# An antibody Fv against the SUI1 domain of translation machinery-associated protein 22

Target, from Aspergillus clavatus: VQIKRVERNKRKHVTVITGLEVHGLENKKVAKELGKKFATGSSVTKSPAGVEEITVQGDVSEDVQEWLLEVY

Starting design, with heavy (H:) and light (L:) chains each numbered sequentially: VH: QVQLVQSGSEVKKPGASVKVSCKASGYDFKYYTISWVRQAPGQGLEWMGWIWSLFDLQKYGNNLQGRVTVTTDTSTATAYMEVRSLTSDDTAVYYCARGGGFGGGGGLAVWGQGTLVTVSS VL: DVVMTQSPLSLPVTLGQPASISCRSSQSLVGNFGNNYLNWFQQRPGQSPRRLIYKASNRDSGVPDRFSGSGSGTTFTLKISRVEAEDVGIYYCMQSLQSPPTFGQGTKVEIK

Folding the sequences together gives this model.
Amino acid sequence: VQIKRVERNKRKHVTVITGLEVHGLENKKVAKELGKKFATGSSVTKSPAGVEEITVQGDVSEDVQEWLLEVY
Amino acid sequence: QVQLVQSGSEVKKPGASVKVSCKASGYDFKYYTISWVRQAPGQGLEWMGWIWSLFDLQKYGNNLQGRVTVTTDTSTATAYMEVRSLTSDDTAVYYCARGGGFGGGGGLAVWGQGTLVTVSS
Amino acid sequence: DVVMTQSPLSLPVTLGQPASISCRSSQSLVGNFGNNYLNWFQQRPGQSPRRLIYKASNRDSGVPDRFSGSGSGTTFTLKISRVEAEDVGIYYCMQSLQSPPTFGQGTKVEIK
């Protein structure tokens, strides 16, 4: 599982999450719940390599790690 | 106030099953795991497994897989743990504890009062 | 599984004196963002465990300030600055970085 803080534009960040499906989590459901929790945009996209990624608007990487820690 | 209240003590014969309940209150039940931890008399703590109702996901300790089933009823904010094919080695106090979540730190911040299960012939 | 090793396993103390308990892990407990996922629990005689410390050094609400946690990586310490009668019990460390979470053997603190 990787959880990264990514700068998209000046002073705008997103949180990118990969690898959850190995642990039995469905990316669309996780993205939906994160969007609710943080009241922000959250979606599932694919990288150029075809890997699904969850993108959450904002820098919530540490909060997301702690929420999902027991899974991985 | 976050609270976990467990069902009462039980006496069982070898070969029987036991199901312990754990009713949660004071928080949004689906966003946190419930872990089960047991303690044999005079012994340390042994983690048995957890359940996460939000994702319908469970995990179990290596030596207990196959005899232990954890479930939840989200509508009543209640977790259940069942141990089948009991032996005297299963005599212990069984605890539920709330796992980690947003702001939870490292998990197991809140524990139930414990349920003594005695297995004797 | 991550092995957690406590020392000492038995700790007789005099009231008002300091007490110190060590915990070592077989793997680093440092997460991706620098937190140490090591927890300390107190179990008084006949009671459920109570979390005292999370993320190595943070006291839970309602925990007296005579309890403090320190350490990083694989080596951690719980200190009681002045032991009181109510501090008698068994203390456990637990790592919560790797699944499954694992406990130390426990340290029994008694008044001598």

All structures and changes in binding described here are computed predictions, and none has been checked by experiment.

## The light-chain loops and the heavy-chain CDR-H2 patch

Round 1 changes N to S at position L:32 and S to R at position L:99. L:N32 rests against Q65 of the target (target residues carry no prefix), while L:S99 only grazes E70 and Y72.

Predicted binding is about the same, and neither mutation is kept. The serine hardly reaches Q65, and the arginine brushes H23, E70, V71 and Y72 without forming a salt bridge. A positive charge near a glutamate probably adds little unless the two can pair.

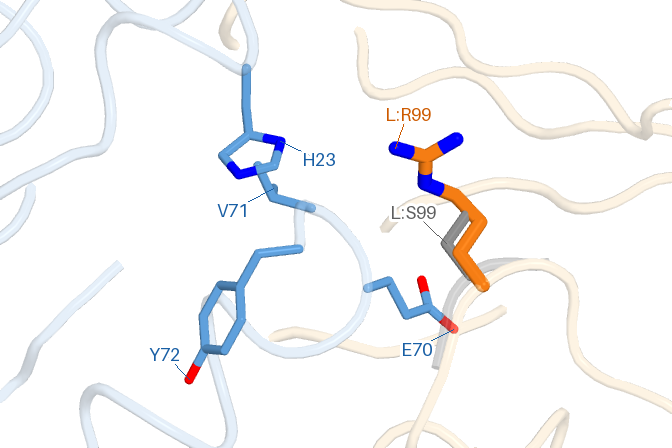
S to R at position L:99 beside H23, E70, V71 and Y72, with the old side chain gray, the new one orange and the target's residues blue. The close-ups each come from a single predicted structure, whose polar contacts are dashed; the discussion ignores those that don't recur across predictions.

Round 2 makes two mutations in CDR-H2, L to Y at position H:54 and F to L at position H:55. H:L54 lies against E33 and W67, and its backbone hydrogen-bonds to K29. H:F55 sits among L25, K29, V30 and W67.

The pair makes predicted binding much weaker. The variant cannot be placed reliably on the target, so its contacts are unknown. Leucine may fill this largely hydrophobic patch less well than a ring, or tyrosine may crowd its neighbors.

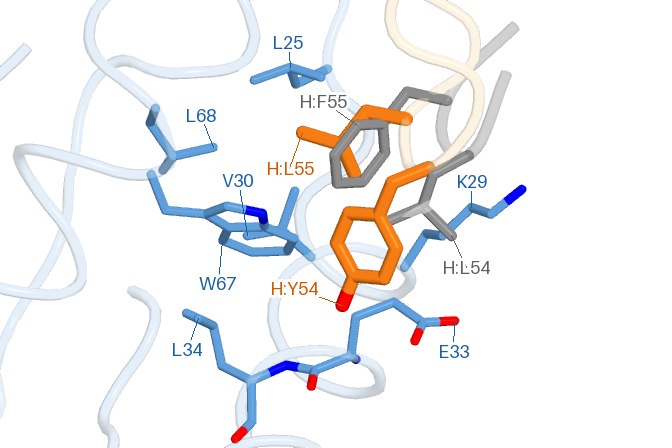
L to Y at position H:54 and F to L at position H:55, laid onto the earlier pose near L25, K29, V30, E33 and W67.

In round 3, the mutations are T to V at position H:33 and F to S at position L:33. The threonine touches E70 and hydrogen-bonds to it, and the phenylalanine covers S61, E62 and Q65 on a target helix.

Predicted binding is far weaker, with no trustworthy pose. Valine lacks threonine's hydroxyl and serine lacks the ring's broad surface, so either loss could be responsible.

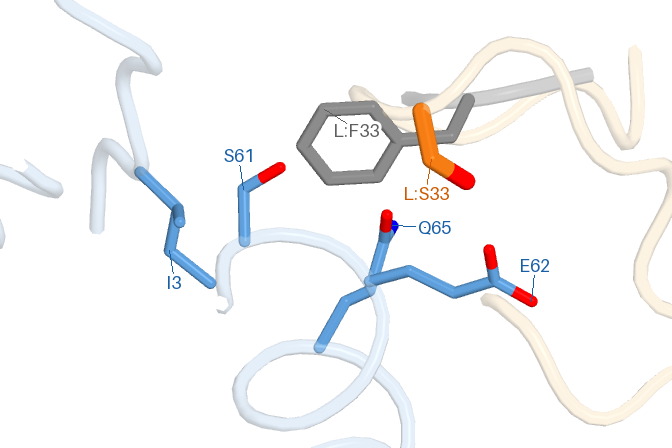
F to S at position L:33, with I3, S61, E62 and Q65.

Round 4 combines F to G at position H:55 with S to I at position L:96. The phenylalanine occupies the patch around L25, V30 and W67, whereas the serine makes only glancing contact with L69.

Again predicted binding is much weaker and the pose uncertain. Glycine would leave the patch uncovered and loosen the loop, although the bulkier isoleucine may also interfere.

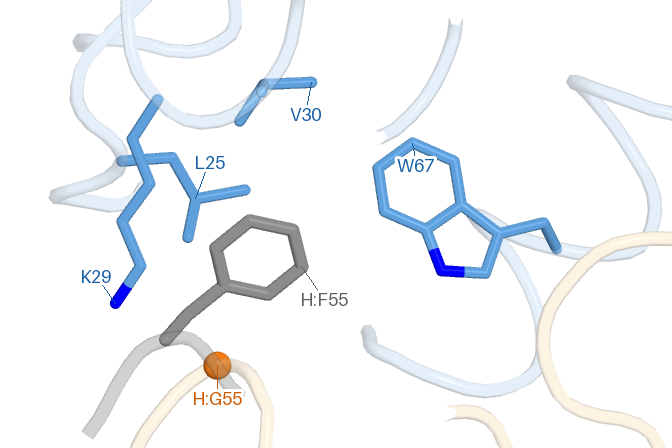
F to G at position H:55, with L25, K29, V30 and W67.

Round 5 alters CDR-L1 with F to M at position L:33 and Y to R at position L:37. L:F33 lies over S61, E62 and Q65. L:Y37 hydrogen-bonds to E66 and leans on both E66 and L69.

Weaker predicted binding follows, and the model settles on no dependable placement. Two flat rings have become flexible chains, which plausibly fit this helix less well, even though arginine's charge complements E66.

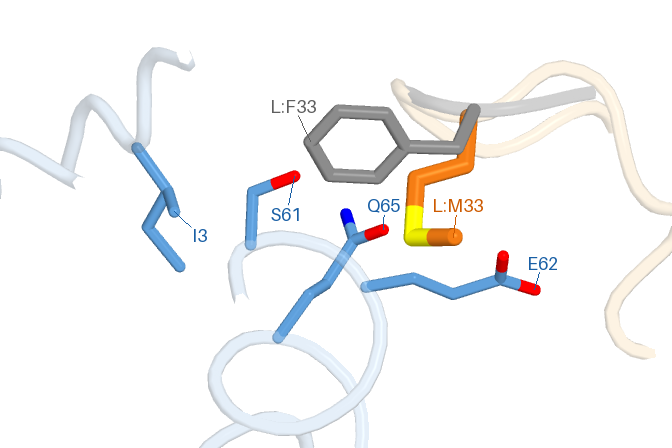
F to M at position L:33, laid onto the earlier pose beside I3, S61, E62 and Q65.

Round 6 tests F to Y at position H:55 and L to V at position L:97. The phenylalanine contacts L25, K29, V30 and W67, and the leucine just skims L69 and Y72.

Predicted binding becomes much weaker, without a reliable pose to inspect. An added hydroxyl may be hard to accommodate in the hydrophobic patch, but the shorter valine cannot be excluded as the cause.

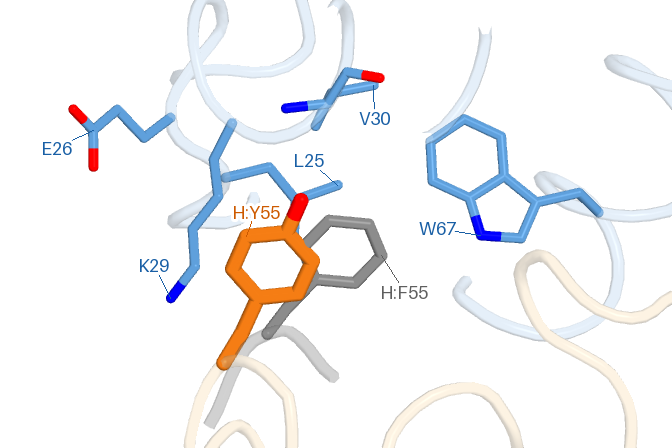
F to Y at position H:55, with L25, E26, K29, V30 and W67.

## The heavy chain around W67 and E70

Round 7 introduces Y to F at position H:31 and G to F at position H:99. H:Y31 hydrogen-bonds to E33 and, through its backbone, to W67. H:G99 is only loosely in touch with E70.

Predicted binding is essentially unchanged, so the starting sequence remains the best design so far. H:F31 gives up the bond to E33, keeps the backbone bond and lies against K37 and W67. H:F99 meets L69 and E70, while the H:G100 backbone loses its bond to E70. The gains and losses may simply cancel.

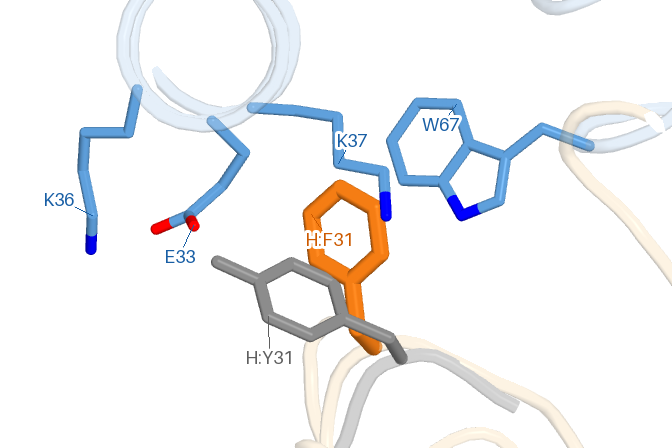
Y to F at position H:31, with E33, K36, K37 and W67.

Round 8 pairs T to R at position H:33 with L to I at position L:97. The threonine hydrogen-bonds to E70, and the leucine sits at the fringe of L69 and Y72.

Predicted binding is much stronger, and both mutations are carried forward in the new best design so far. H:R33 hydrogen-bonds to the backbone of W67 and L69 and rests against V71. L:I97 remains peripheral, while new backbone hydrogen bonds join H:G107 to E70 and L:N32 to Q65.

The target helix ends here, and the carbonyl oxygens at a helix end are good partners for arginine's hydrogen-bond donors. That makes H:R33 the likelier contributor, although neither mutation is tested alone.

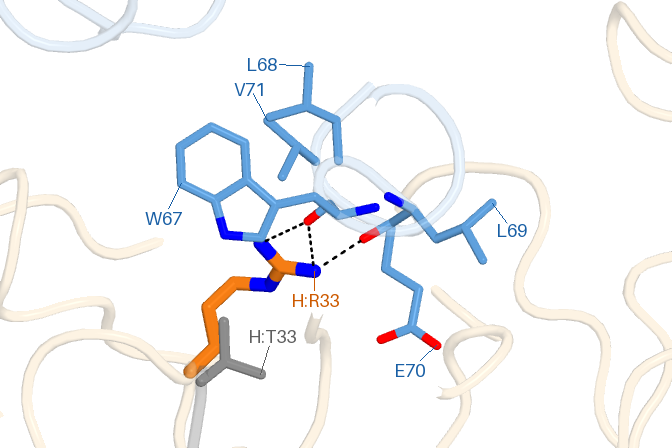
T to R at position H:33, with W67, L68, L69, E70 and V71.

Round 9 applies R to Y at position H:33 and L to T at position H:57. The arginine holds the backbone of W67 and L69, and the leucine lies against G24 and L25 in a target loop.

This variant has far weaker predicted binding and no credible pose. Tyrosine probably cannot reproduce arginine's spread of hydrogen bonds, and threonine offers L25 less hydrophobic surface.

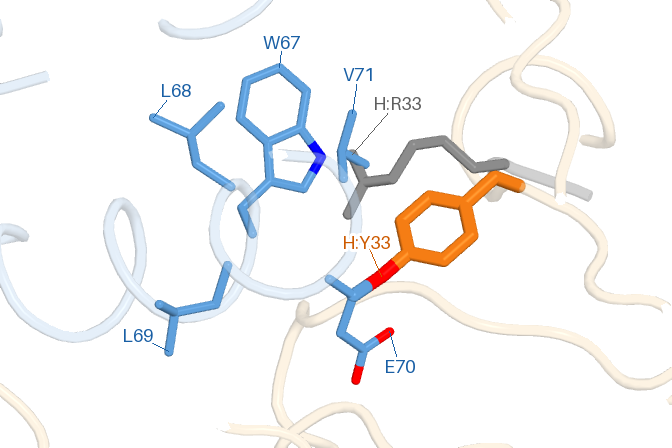
R to Y at position H:33, with the target stretch from W67 to V71.

Round 10 changes W to M at position H:52 and F to M at position H:55. The tryptophan spans L25, W67, L68 and V71, next to the phenylalanine on L25, K29, V30 and W67.

Predicted binding turns out much weaker. H:M52 retains only V71, H:M55 shifts to L25, E33, W67 and V71, and H:R33 loses its bond to W67. Hydrophobicity alone seems insufficient here, and the shape of the rings probably matters.

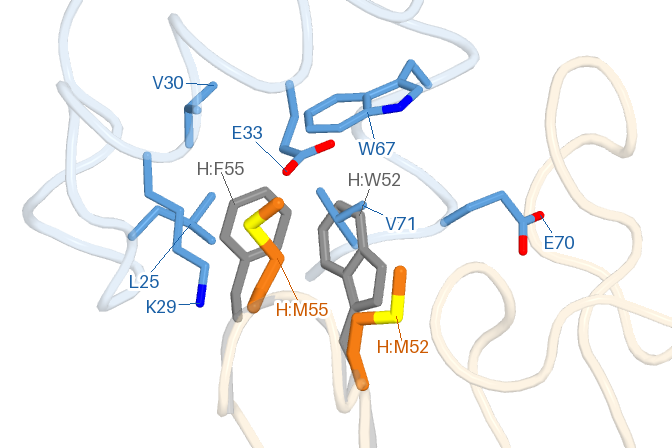
W to M at position H:52 and F to M at position H:55, with L25, K29, V30, W67 and V71 among the target residues.

## The E66 helix and the loop that follows it

Round 11 makes G to N at position H:106 and K to Y at position L:55. The glycine lightly brushes E66, L69 and E70, and the lysine forms a salt bridge with E66.

The result is weaker predicted binding. Both new residues hydrogen-bond to E66, but the salt bridge is gone, as are the contacts of H:W52 with L68 and H:F102 with D63. Neutral donors may be a poor substitute for a charged partner, or asparagine may strain the glycine-rich loop.

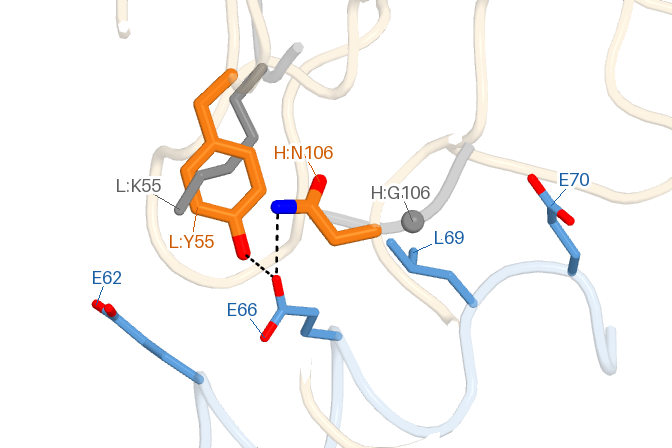
G to N at position H:106 and K to Y at position L:55, with E62, E66, L69 and E70.

In round 12, the mutations are F to W at position H:102 and Y to K at position L:37. H:F102 nestles between the target's helices, against L34, K37, F38, D63 and W67. L:Y37 covers Q65, E66 and L69 and hydrogen-bonds to E66.

Predicted binding is much weaker. The tryptophan keeps the other contacts but loses D63. The lysine forms a salt bridge with E66 and still touches L69, yet leaves Q65, and several nearby backbone hydrogen bonds disappear. As in round 5, a positive charge may not make up for the tyrosine ring, though the larger tryptophan could also disturb the fit.

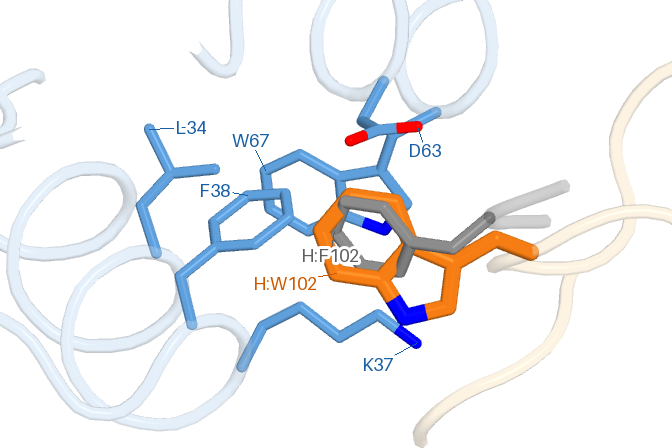
F to W at position H:102, with L34, K37, F38, D63 and W67.

Round 13 alters CDR-L3 with M to K at position L:94 and S to V at position L:99. The methionine scarcely reaches E70. The serine touches E70 and shares a backbone-to-backbone hydrogen bond with Y72.

Predicted binding is stronger, and this variant becomes the best design so far. L:K94 forms a salt bridge with E70, and L:S96 gains a hydrogen bond to the same residue. L:V99 preserves the backbone bond and adds contact with Y72. Unlike the arginine of round 1, this lysine is placed to pair with E70, and both the charge and the extra packing may help.

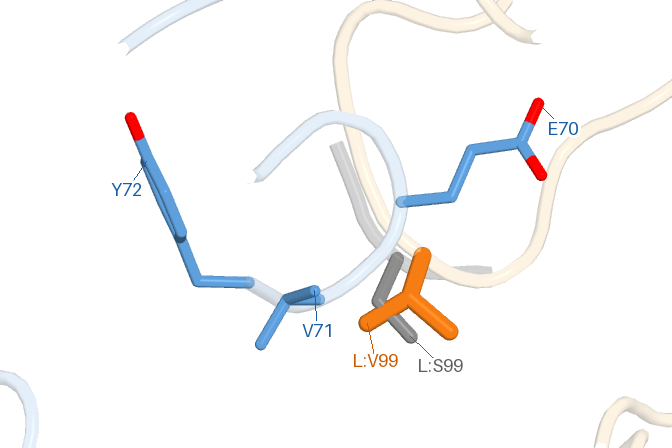
S to V at position L:99, with E70, V71 and Y72.

Round 14 tests G to N at position L:31 and N to D at position L:32. The glycine is at the margin of Q65, while L:N32 lies against Q65 and makes a backbone hydrogen bond with it.

Far weaker predicted binding results. Both new residues only graze Q65, the pose shifts, H:R33 loses its bond to L69 and H:W50 lets go of E70. Serine at L:32 was tolerated in an earlier background, so the likelier problems are a negative charge near this acidic helix or the loss of glycine's flexibility.

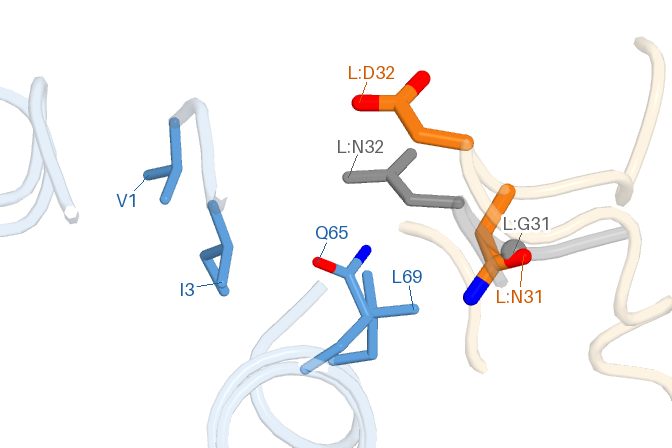
G to N at position L:31 and N to D at position L:32, with V1, I3, Q65 and L69.

Round 15 combines L to I at position H:54 with Y to E at position L:37. The leucine touches E33 and bonds to K29 through its backbone. The tyrosine lies across Q65, E66 and L69, hydrogen-bonding to E66.

Predicted binding is much weaker. H:I54 keeps the leucine's contacts, but L:E37 loses E66 and hardly meets Q65 or L69. H:W50 also loses E70, and H:F102 loses F38. Repulsion from E66, together with the missing ring, is the most plausible explanation.

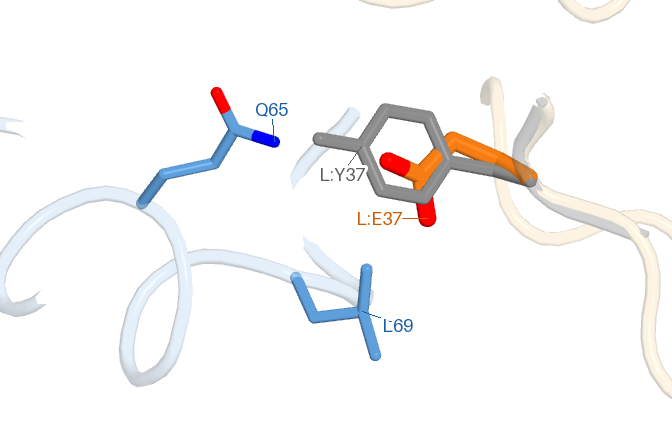
Y to E at position L:37 beside Q65 and L69, with the old binder laid onto the new pose.

## What this target wants from a binder

The best design overall comes from round 13 and carries H:R33, L:K94, L:I97 and L:V99. Its modelled interface is confident, and its predicted binding is much stronger than that of the starting design.

Final sequence: VH: QVQLVQSGSEVKKPGASVKVSCKASGYDFKYYRISWVRQAPGQGLEWMGWIWSLFDLQKYGNNLQGRVTVTTDTSTATAYMEVRSLTSDDTAVYYCARGGGFGGGGGLAVWGQGTLVTVSS VL: DVVMTQSPLSLPVTLGQPASISCRSSQSLVGNFGNNYLNWFQQRPGQSPRRLIYKASNRDSGVPDRFSGSGSGTTFTLKISRVEAEDVGIYYCKQSIQVPPTFGQGTKVEIK

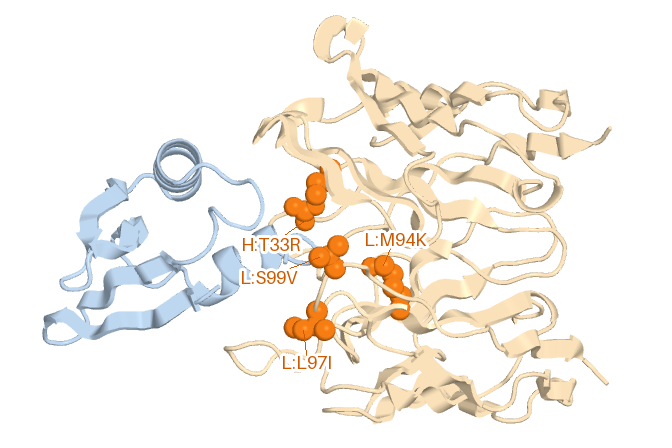
The whole final complex, with the target pale blue, the binder pale orange and the side chains that differ from the start as orange spheres.

Because every round changes two residues, lessons about single positions are inferences. The predictions favor aromatic residues on the hydrophobic surface around W67: H:W52 toward L68 and V71, H:F55 toward L25 and V30, and H:F102 toward L34 and F38. Along the acidic helix they favor L:F33 over E62 and Q65, and L:Y37 for both its ring and its hydrogen bond to E66.

They also favor positive side chains with a definite partner: H:R33 at the backbone of W67 and L69, L:K55 at E66 and L:K94 at E70. A small hydrophobic residue, L:V99, suits the contact with Y72.

The predictions argue against acidic residues near Q65 and E66, and against trading the central rings for small or flexible side chains. Even close substitutes deserve caution, since every variant that replaces H:F55 or L:Y37 has weaker predicted binding.